The target is the putative septation protein SpoVG from Bacillota.

Target sequence: MNVTDVKIRKMNTIGPVKAIASVTIDNEFVIHEVKVVEGPNGIFVAMPSRRTADGKYRDIAHPVSPEARALVTGIVLETYERAKSSLLSSVGI

Starting nanobody, numbered sequentially along the chain: QVQLQESGGGLVQPGGSLRLSCAASGFTFRYYGMSWVRQAPGEGREWVSDIGITEDRTYYADSVKGRFTIARDNVKNTLYLLMDSLKSDDTAVYYCARINGGHRRRGAFDYWGQGTQVTVSS

Here is the predicted structure of the unmutated complex.
């Protein structure tokens, strides 16, 4: 499996959600609403989810294996860090 | 099952060069960012350098910037640290570590090698 594109759709939100991204897999499938989240124990990637009738959140799409999760999460975080650094450099002043 | 094995350490004079290698097995190497971390005698572990899943994403501690180069070979499943202009302050055990794909702060590294000794002395 290859992550063939990550597009940062929104960035620099006040609060815990730092970015919203779209992830393209094998140039054939896209997952929207992938979020970069800063929590109390560090920054992580949340898959798109919906709230169910019992008040719990359930992922609409997610990696099945630990290695697929590591790949998707890792590339999203690396893309976010690059975009964040580029933004800071362009503001630089 | 995950294994990281460092090699290439040794005794070198100040100003010398070494290349460290880390052979990876038991996981899909290209799926993970990788790191070098060192520990001098009586000191805590000091982060040295990271390389991302994409090979062009390299980061260095200020103490090694311009002297050390991190690289990876995803065909050979091997991480490298090319060390130039070595100083006595670079004397440490150097560890290869796998970056935790799910978290950046706490538990940033989920697997570690056994380390290779680098000694810089005149």
């Amino acid at each position: 499996m290859n992550v063939t594109d990550v597009k940062i759709r929104k960035m620099n939100t006040i609060g815990p959600v730092k970015a919203i991204a779209s992830v393209t897999i094998d140039n054939e499938f896209v997952i929207h609403e992938v979020k970069v989240v800063e929590g109390p124990n560090g920054i992580f990637v949340a898959m798109p989810s919906r709230r169910t009738a019992d008040g719990k959140y359930r992922d609409i799409a997610h990696p099945v294996s630990p290695e697929a999760r590591a790949l998707v999460t890792g590339i999203v975080l690396e893309t976010y860090e690059r975009a964040k650094s580029s933004l800071l450099s362009s503001v630089g002043i | 099952q995950v294994q990281l094995q460092e090699s290439g350490g040794g005794l070198v004079q100040p100003g010398g060069s070494l290349r460290l290698s880390c052979a990876a097995s038991g996981f899909t190497f290209r799926y993970y960012g990788m790191s070098w971390v060192r520990q001098a005698p009586g000191e805590g572990r000091e982060w040295v350098s990271d390389i991302g899943i994409t090979e062009d994403r390299t980061y260095y501690a200020d103490s090694v910037k311009g002297r050390f180069t991190i690289a990876r070979d995803n065909v050979k499943n091997t991480l490298y640290l090319l060390m130039d202009s070595l100083k006595s302050d670079d004397t440490a055990v150097y560890y290869c570590a796998r970056i935790n794909g799910g978290h950046r702060r706490r538990g940033a590294f989920d697997y570690w090698g056994q380390g290779t000794q680098v000694t810089v002395s005149s």

Every structure and binding outcome described here comes from computational prediction rather than measurement.

## Reversing a charge in CDR2

What does R57E do to a binder arginine that forms a salt bridge with target Glu78, packs against it and hydrogen-bonds to its backbone? The substitution is predicted to weaken binding sharply, so the starting design remains the running best. The variant has no reliable modelled pose, but a negative charge beside Glu78 would plausibly turn attraction into repulsion.

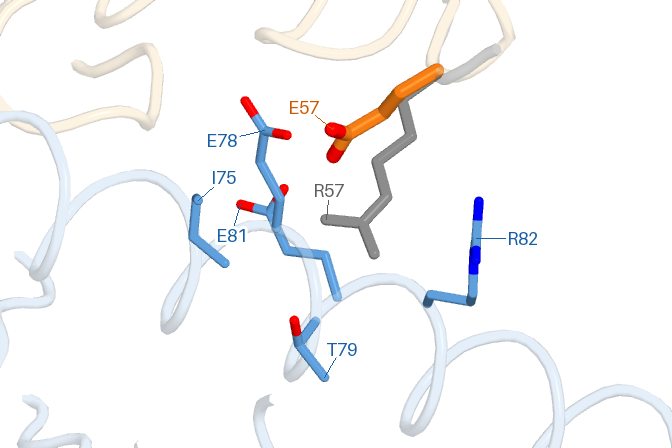
R57E is overlaid on the earlier pose, with the old side chain gray, the new one orange and target residues, including Glu78 and Arg82, blue. Only one of the repeated predictions is pictured each time, with dashes for its possible hydrogen bonds; a bond that most other predictions lack is treated as absent in the text.

## Tyrosine at 57, leucine at 101

How does R57Y fare alongside G101L, which replaces a CDR3 glycine that grazes target Ala70, Thr73 and Gly74? The pair scores far below the running best and cannot be placed with confidence. Losing the salt bridge to target Glu78 could be responsible, as could crowding the target helix with leucine.

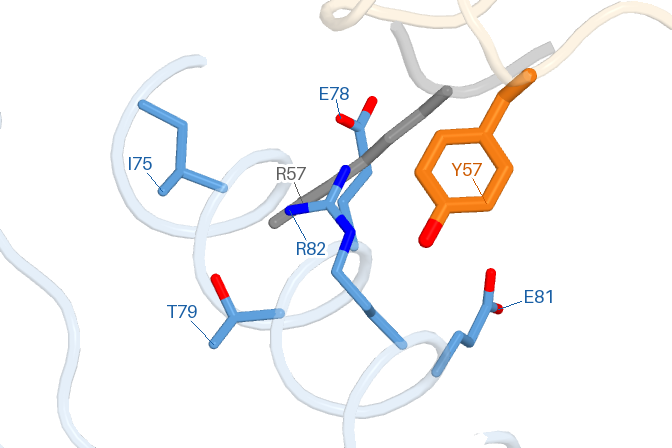
R57Y is shown near target Glu78, Glu81 and Arg82.

## Histidine at 27

Does F27H matter, when the binder's Phe27 in CDR1 only brushes target Glu67? It is predicted to destabilize the complex greatly, leaving the pose uncertain. So faint a contact does not explain the result, though the phenylalanine may support the shape of its own loop.

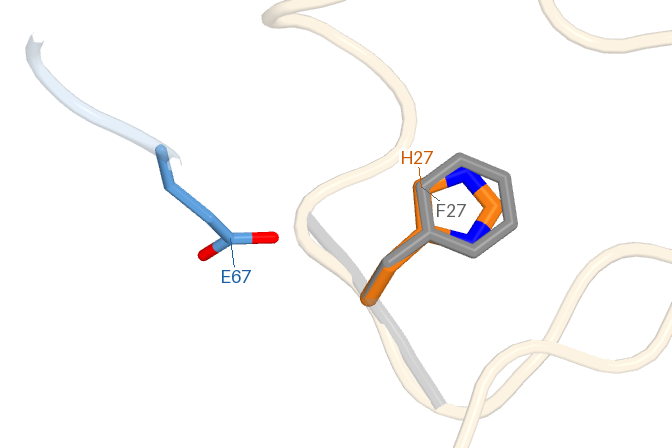
F27H is overlaid on the earlier pose beside target Glu67.

## Leucine at 31

The binder's Tyr31 in CDR1 rests against target Glu67 and Leu71 and hydrogen-bonds to the backbone of target Met1. What follows from Y31L? The variant is expected to be a much weaker binder, with no dependable pose. Leucine is hydrophobic, but it lacks both the flat ring and the hydroxyl that this site may need.

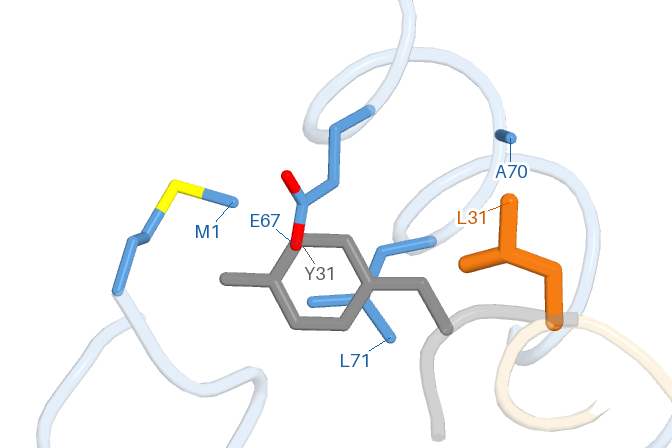
Y31L is shown with target Met1, Glu67 and Leu71.

## Serine at 105

In CDR3, the binder's Arg105 makes a salt bridge with target Glu38 and lies against target Gly42. How does R105S compare? The predicted effect is strongly negative, and the new contacts are unresolved. A short, neutral serine probably cannot replace either interaction.

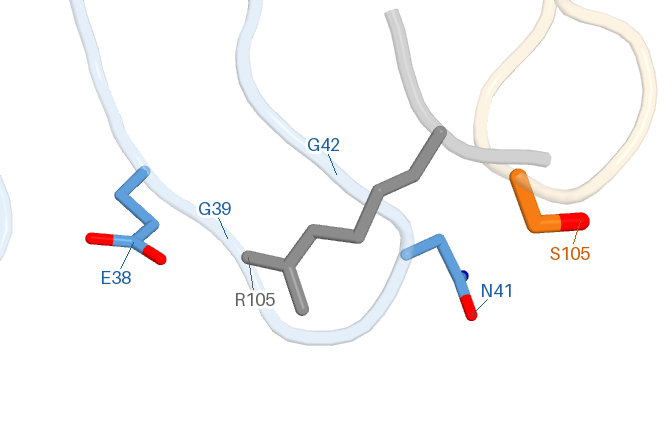
R105S is overlaid on the earlier pose near target Glu38 and Gly42.

## Phenylalanine at 31

What if Y31F keeps the binder's ring, which meets target Glu67 and Leu71, and removes only the hydroxyl? This variant scores far below the running best and yields no trustworthy pose. Because the two residues differ by one oxygen atom, the hydrogen bond to the backbone of target Met1 looks important.

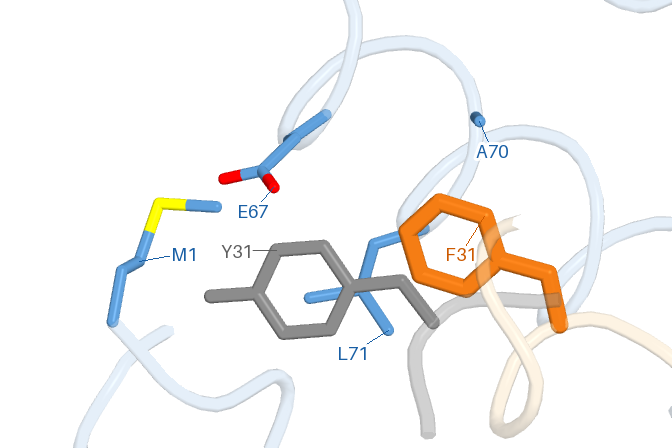
Y31F appears beside target Met1, Glu67 and Leu71.

## Leucine at 105

With R105L, can a hydrophobic side chain stand in for the binder arginine that reaches target Glu38 and Gly42? The substitution is predicted to weaken binding severely, and the variant's placement is unclear. Taken with serine, this suggests that arginine's charge or reach matters in this design.

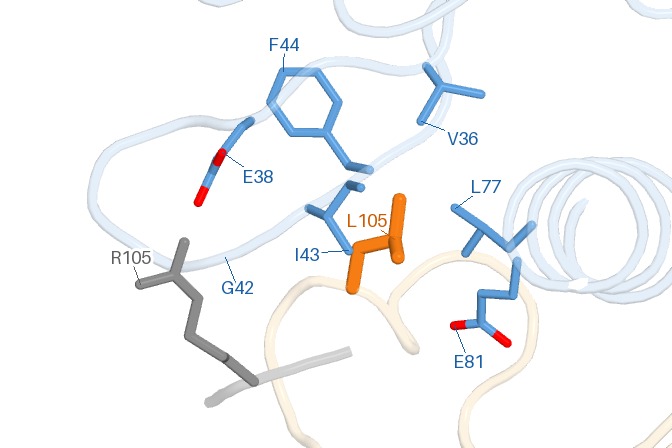
R105L is overlaid on the earlier pose among target residues including Glu38, Gly42 and Phe44.

## Proline at 101

What happens when G101P stiffens the binder's CDR3 where it skims target Ala70, Thr73 and Gly74? The predicted effect is negative, though less severe than in the preceding variants. No reliable pose emerges, but proline may restrict a backbone shape that glycine adopts easily.

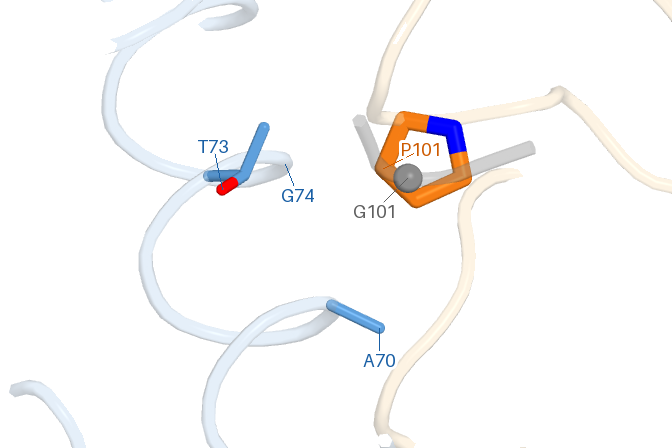
G101P is shown with target Ala70, Thr73 and Gly74.

## Glycine at 57

The binder's Arg57 pairs with target Glu78 but also sits near the like charge of target Arg82. How does the balance shift when R57G removes the side chain? The variant is expected to bind far more weakly, with no settled pose. Any relief from repulsion seems outweighed by the lost contacts or a floppier loop.

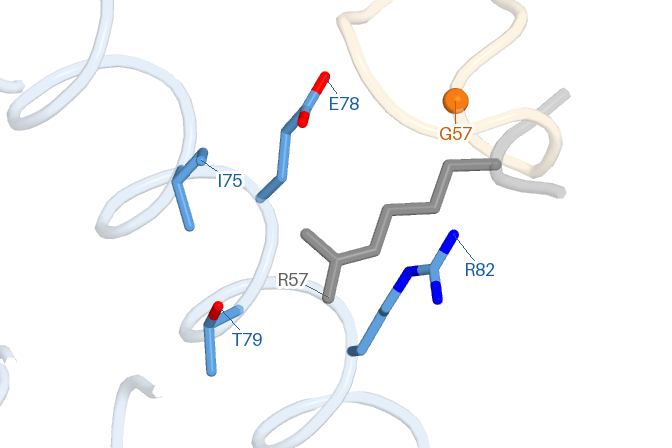
R57G is shown near target Glu78 and Arg82.

## Glutamine at 56

What does D56Q change, given that the binder's Asp56 in CDR2 makes only glancing contact with target Arg82? It is predicted to destabilize the complex markedly, and the new geometry is uncertain. The direct contact explains little. Aspartate may help shape the loop or offset the positive charges nearby.

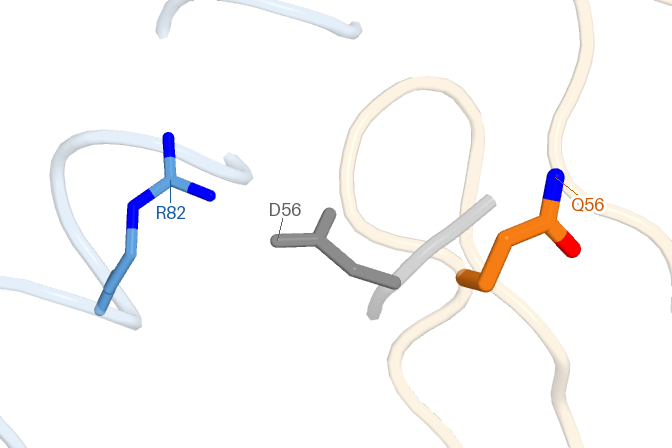
D56Q appears beside target Arg82.

## Methionine at 28

The binder's Thr28 in CDR1 hydrogen-bonds to target Glu67 through both backbone and side chain. Where does T28M rank? It scores far below the running best and cannot be positioned reliably. Methionine has no hydroxyl, so it presumably gives up the side-chain bond while adding length that must fit somewhere.

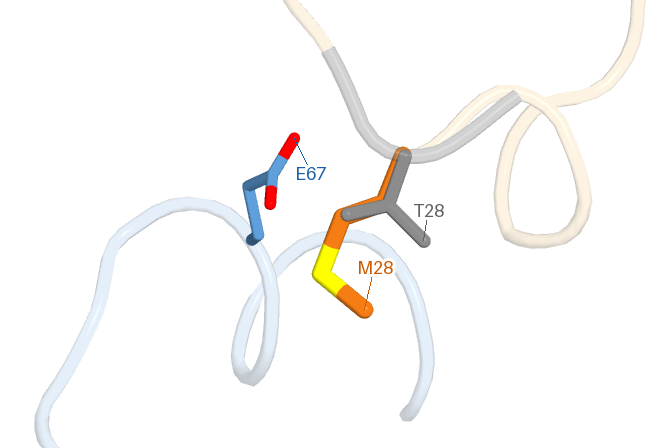
T28M is overlaid on the earlier pose next to target Glu67.

## Arginine at 31, leucine at 53

Y31R replaces the binder tyrosine that touches target Met1, Glu67 and Leu71, while I53L reshapes a CDR2 residue that packs against target Gly74, Ile75 and Glu78. What do they do together? The predicted effect is strongly negative, with no convincing pose. Earlier variants suggest that losing the tyrosine could be enough, so the effect of I53L remains unknown.

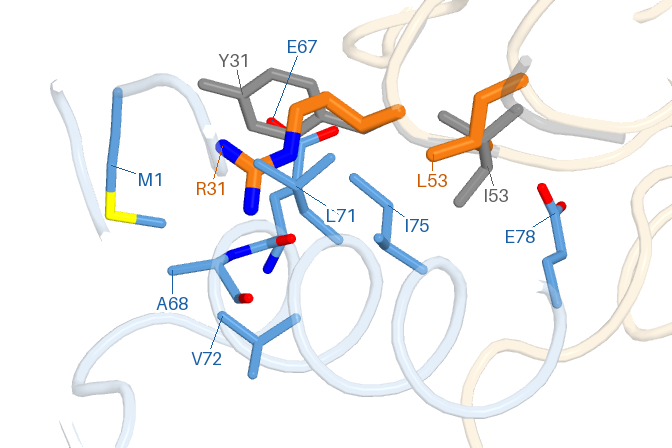
Y31R and I53L are overlaid on the earlier pose near target Met1, Glu67, Leu71, Ile75 and Glu78.

## Phenylalanine at 32

The binder's Tyr32 in CDR1 leans on target Glu67 and Ala70. Does removing its hydroxyl with Y32F make a difference? Predicted binding is essentially unchanged, and the running best keeps tyrosine. Phenylalanine meets the same two residues, which suggests that the ring does the work here, whereas position 31 appears to need its hydroxyl too.

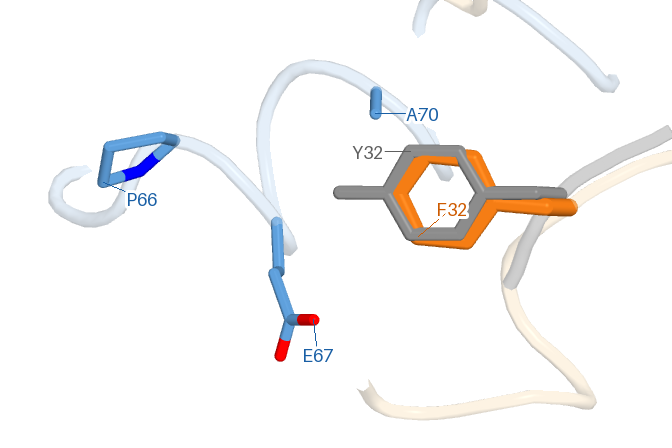
Y32F is shown with target Pro66, Glu67 and Ala70.

## Tyrosine at 57, glutamate at 102

What if R57Y, replacing the binder arginine paired with target Glu78, comes with G102E, at a CDR3 glycine just within reach of target Thr73? The pair is predicted to strengthen binding, and both substitutions enter the running best.

The binder's Tyr57 packs against target Glu78, Glu81 and Arg82, while its Glu102 lightly contacts target Ile43, Phe44, Arg69 and Thr73. The ring may cover the helix without repelling Arg82, and the glutamate may complement Arg69. Neither substitution is tested alone, and R57Y fares badly with G101L, so the credit belongs to the combination.

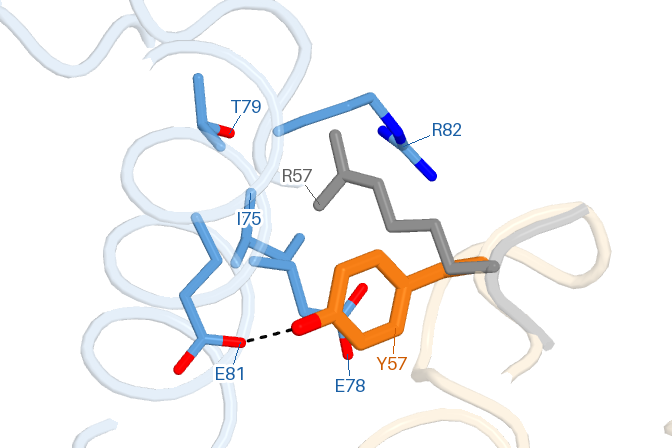
R57Y appears with target Glu78, Glu81 and Arg82.

## Isoleucine at 103

In the running best, His103 of CDR3 sits against target Asn41 and Phe44. What comes of H103I? The substitution is predicted to stabilize the complex and is carried forward. Isoleucine keeps the Asn41 contact and packs against target Gly42 in place of Phe44. Its branched, nonpolar shape may fit better where the target's loop runs into a strand.

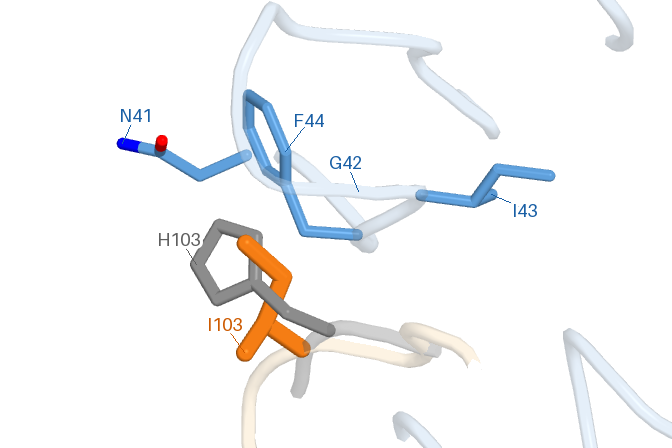
H103I is shown beside target Asn41, Gly42 and Phe44.

## Leucine at 54

The binder's Thr54 in CDR2 hydrogen-bonds to target Glu78 and Arg82 through its side chain, and to Glu78 through its backbone. How does T54L fare? It scores above the running best and takes its place. The backbone bond survives, and leucine now packs against both target residues. Glutamate and arginine carry their charges on hydrocarbon stems, and covering those may be worth more than hydrogen bonds for which water competes.

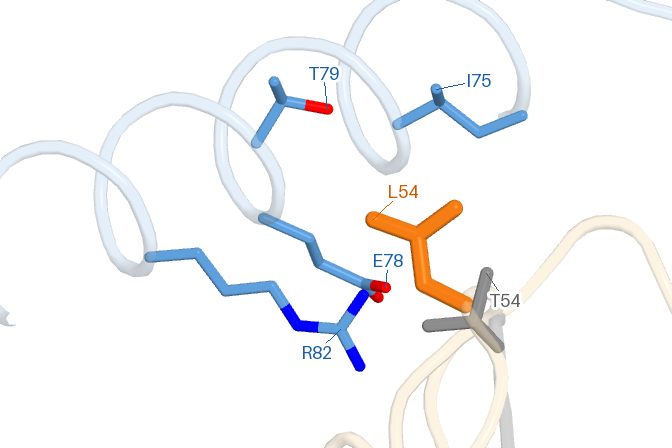
T54L is shown near target Glu78 and Arg82.

## Leucine at 31 in a new background

With CDR2 and CDR3 altered, what does Y31L do to a binder whose Tyr31 still contacts target Met1, Glu67 and Leu71? Once again it is predicted to weaken binding greatly, leaving no credible pose. The gains elsewhere apparently cannot make up for the tyrosine's packing and hydrogen bond.

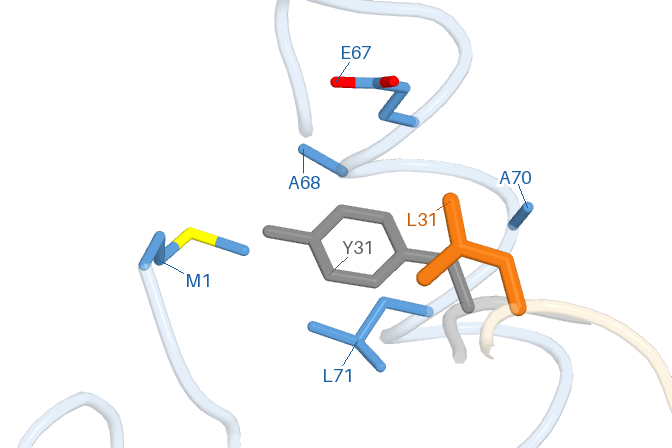
Y31L appears among target Met1, Glu67 and Leu71.

## Phenylalanine at 28

What happens when T28F puts a ring where the binder's Thr28 makes two hydrogen bonds to target Glu67? The variant is expected to be a much weaker binder than the running best. Phenylalanine packs against Glu67, but both bonds disappear, as does the packing of binder Tyr32 on that glutamate. As with methionine, bulk seems a poor exchange for a small hydrogen-bonding side chain.

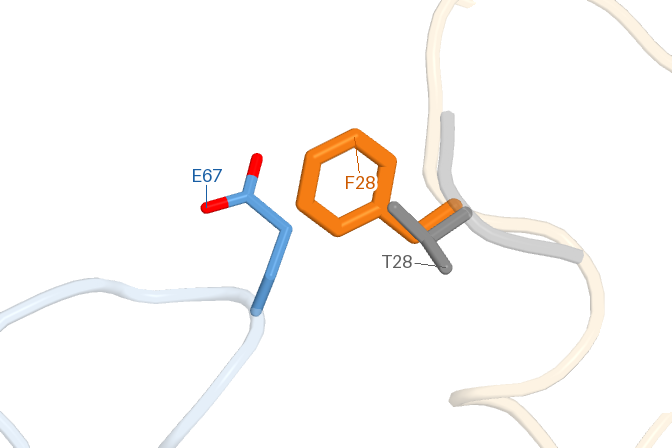
T28F is shown beside target Glu67.

## The resulting design

The best design overall carries T54L, R57Y, G102E and H103I, and is predicted to bind far more strongly than the starting nanobody.

Final sequence: QVQLQESGGGLVQPGGSLRLSCAASGFTFRYYGMSWVRQAPGEGREWVSDIGILEDYTYYADSVKGRFTIARDNVKNTLYLLMDSLKSDDTAVYYCARINGEIRRRGAFDYWGQGTQVTVSS

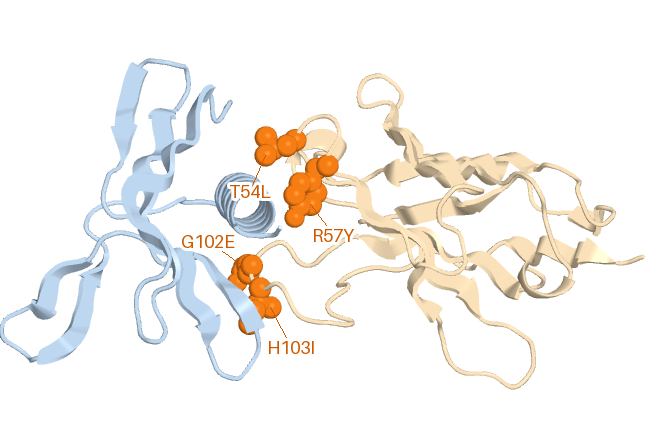
The final complex has the target in pale blue and the binder in pale orange, with side chains that differ from the start as orange spheres.

## What SpoVG wants from a binder

In CDR1, the predictions favor precise hydrogen bonding: binder Thr28 to target Glu67, and binder Tyr31 to the backbone of target Met1. Binder position 32 accepts either tyrosine or phenylalanine against target Glu67 and Ala70. Binder Arg30 also bonds to target Asn2, though no variant tests it.

In CDR2, they favor hydrophobic and aromatic side chains along the target helix. Binder Ile53 covers target Leu71, Gly74 and Ile75, while binder Leu54 and Tyr57 together cover target Glu78, Glu81 and Arg82. The loop's backbone adds hydrogen bonds to Glu78 and Arg82.

In CDR3, they favor glycine at 101, glutamate at 102 (in combination with Tyr57) and isoleucine at 103. In the final model, the glutamate packs against target Arg69, the isoleucine meets target Asn41 and Gly42, and binder Arg104 pairs backbone to backbone with target Ile43. Arginine is preferred at 105 in the starting design, although it ends up against target Asn41 without its original salt bridge.

The predictions argue against bulky nonpolar residues at binder position 28, replacing Tyr31, and glutamate or glycine at 57. They also call for care at binder Phe27, Asp56 and Gly101, where substitutions are costly even though the original residues hardly meet the target.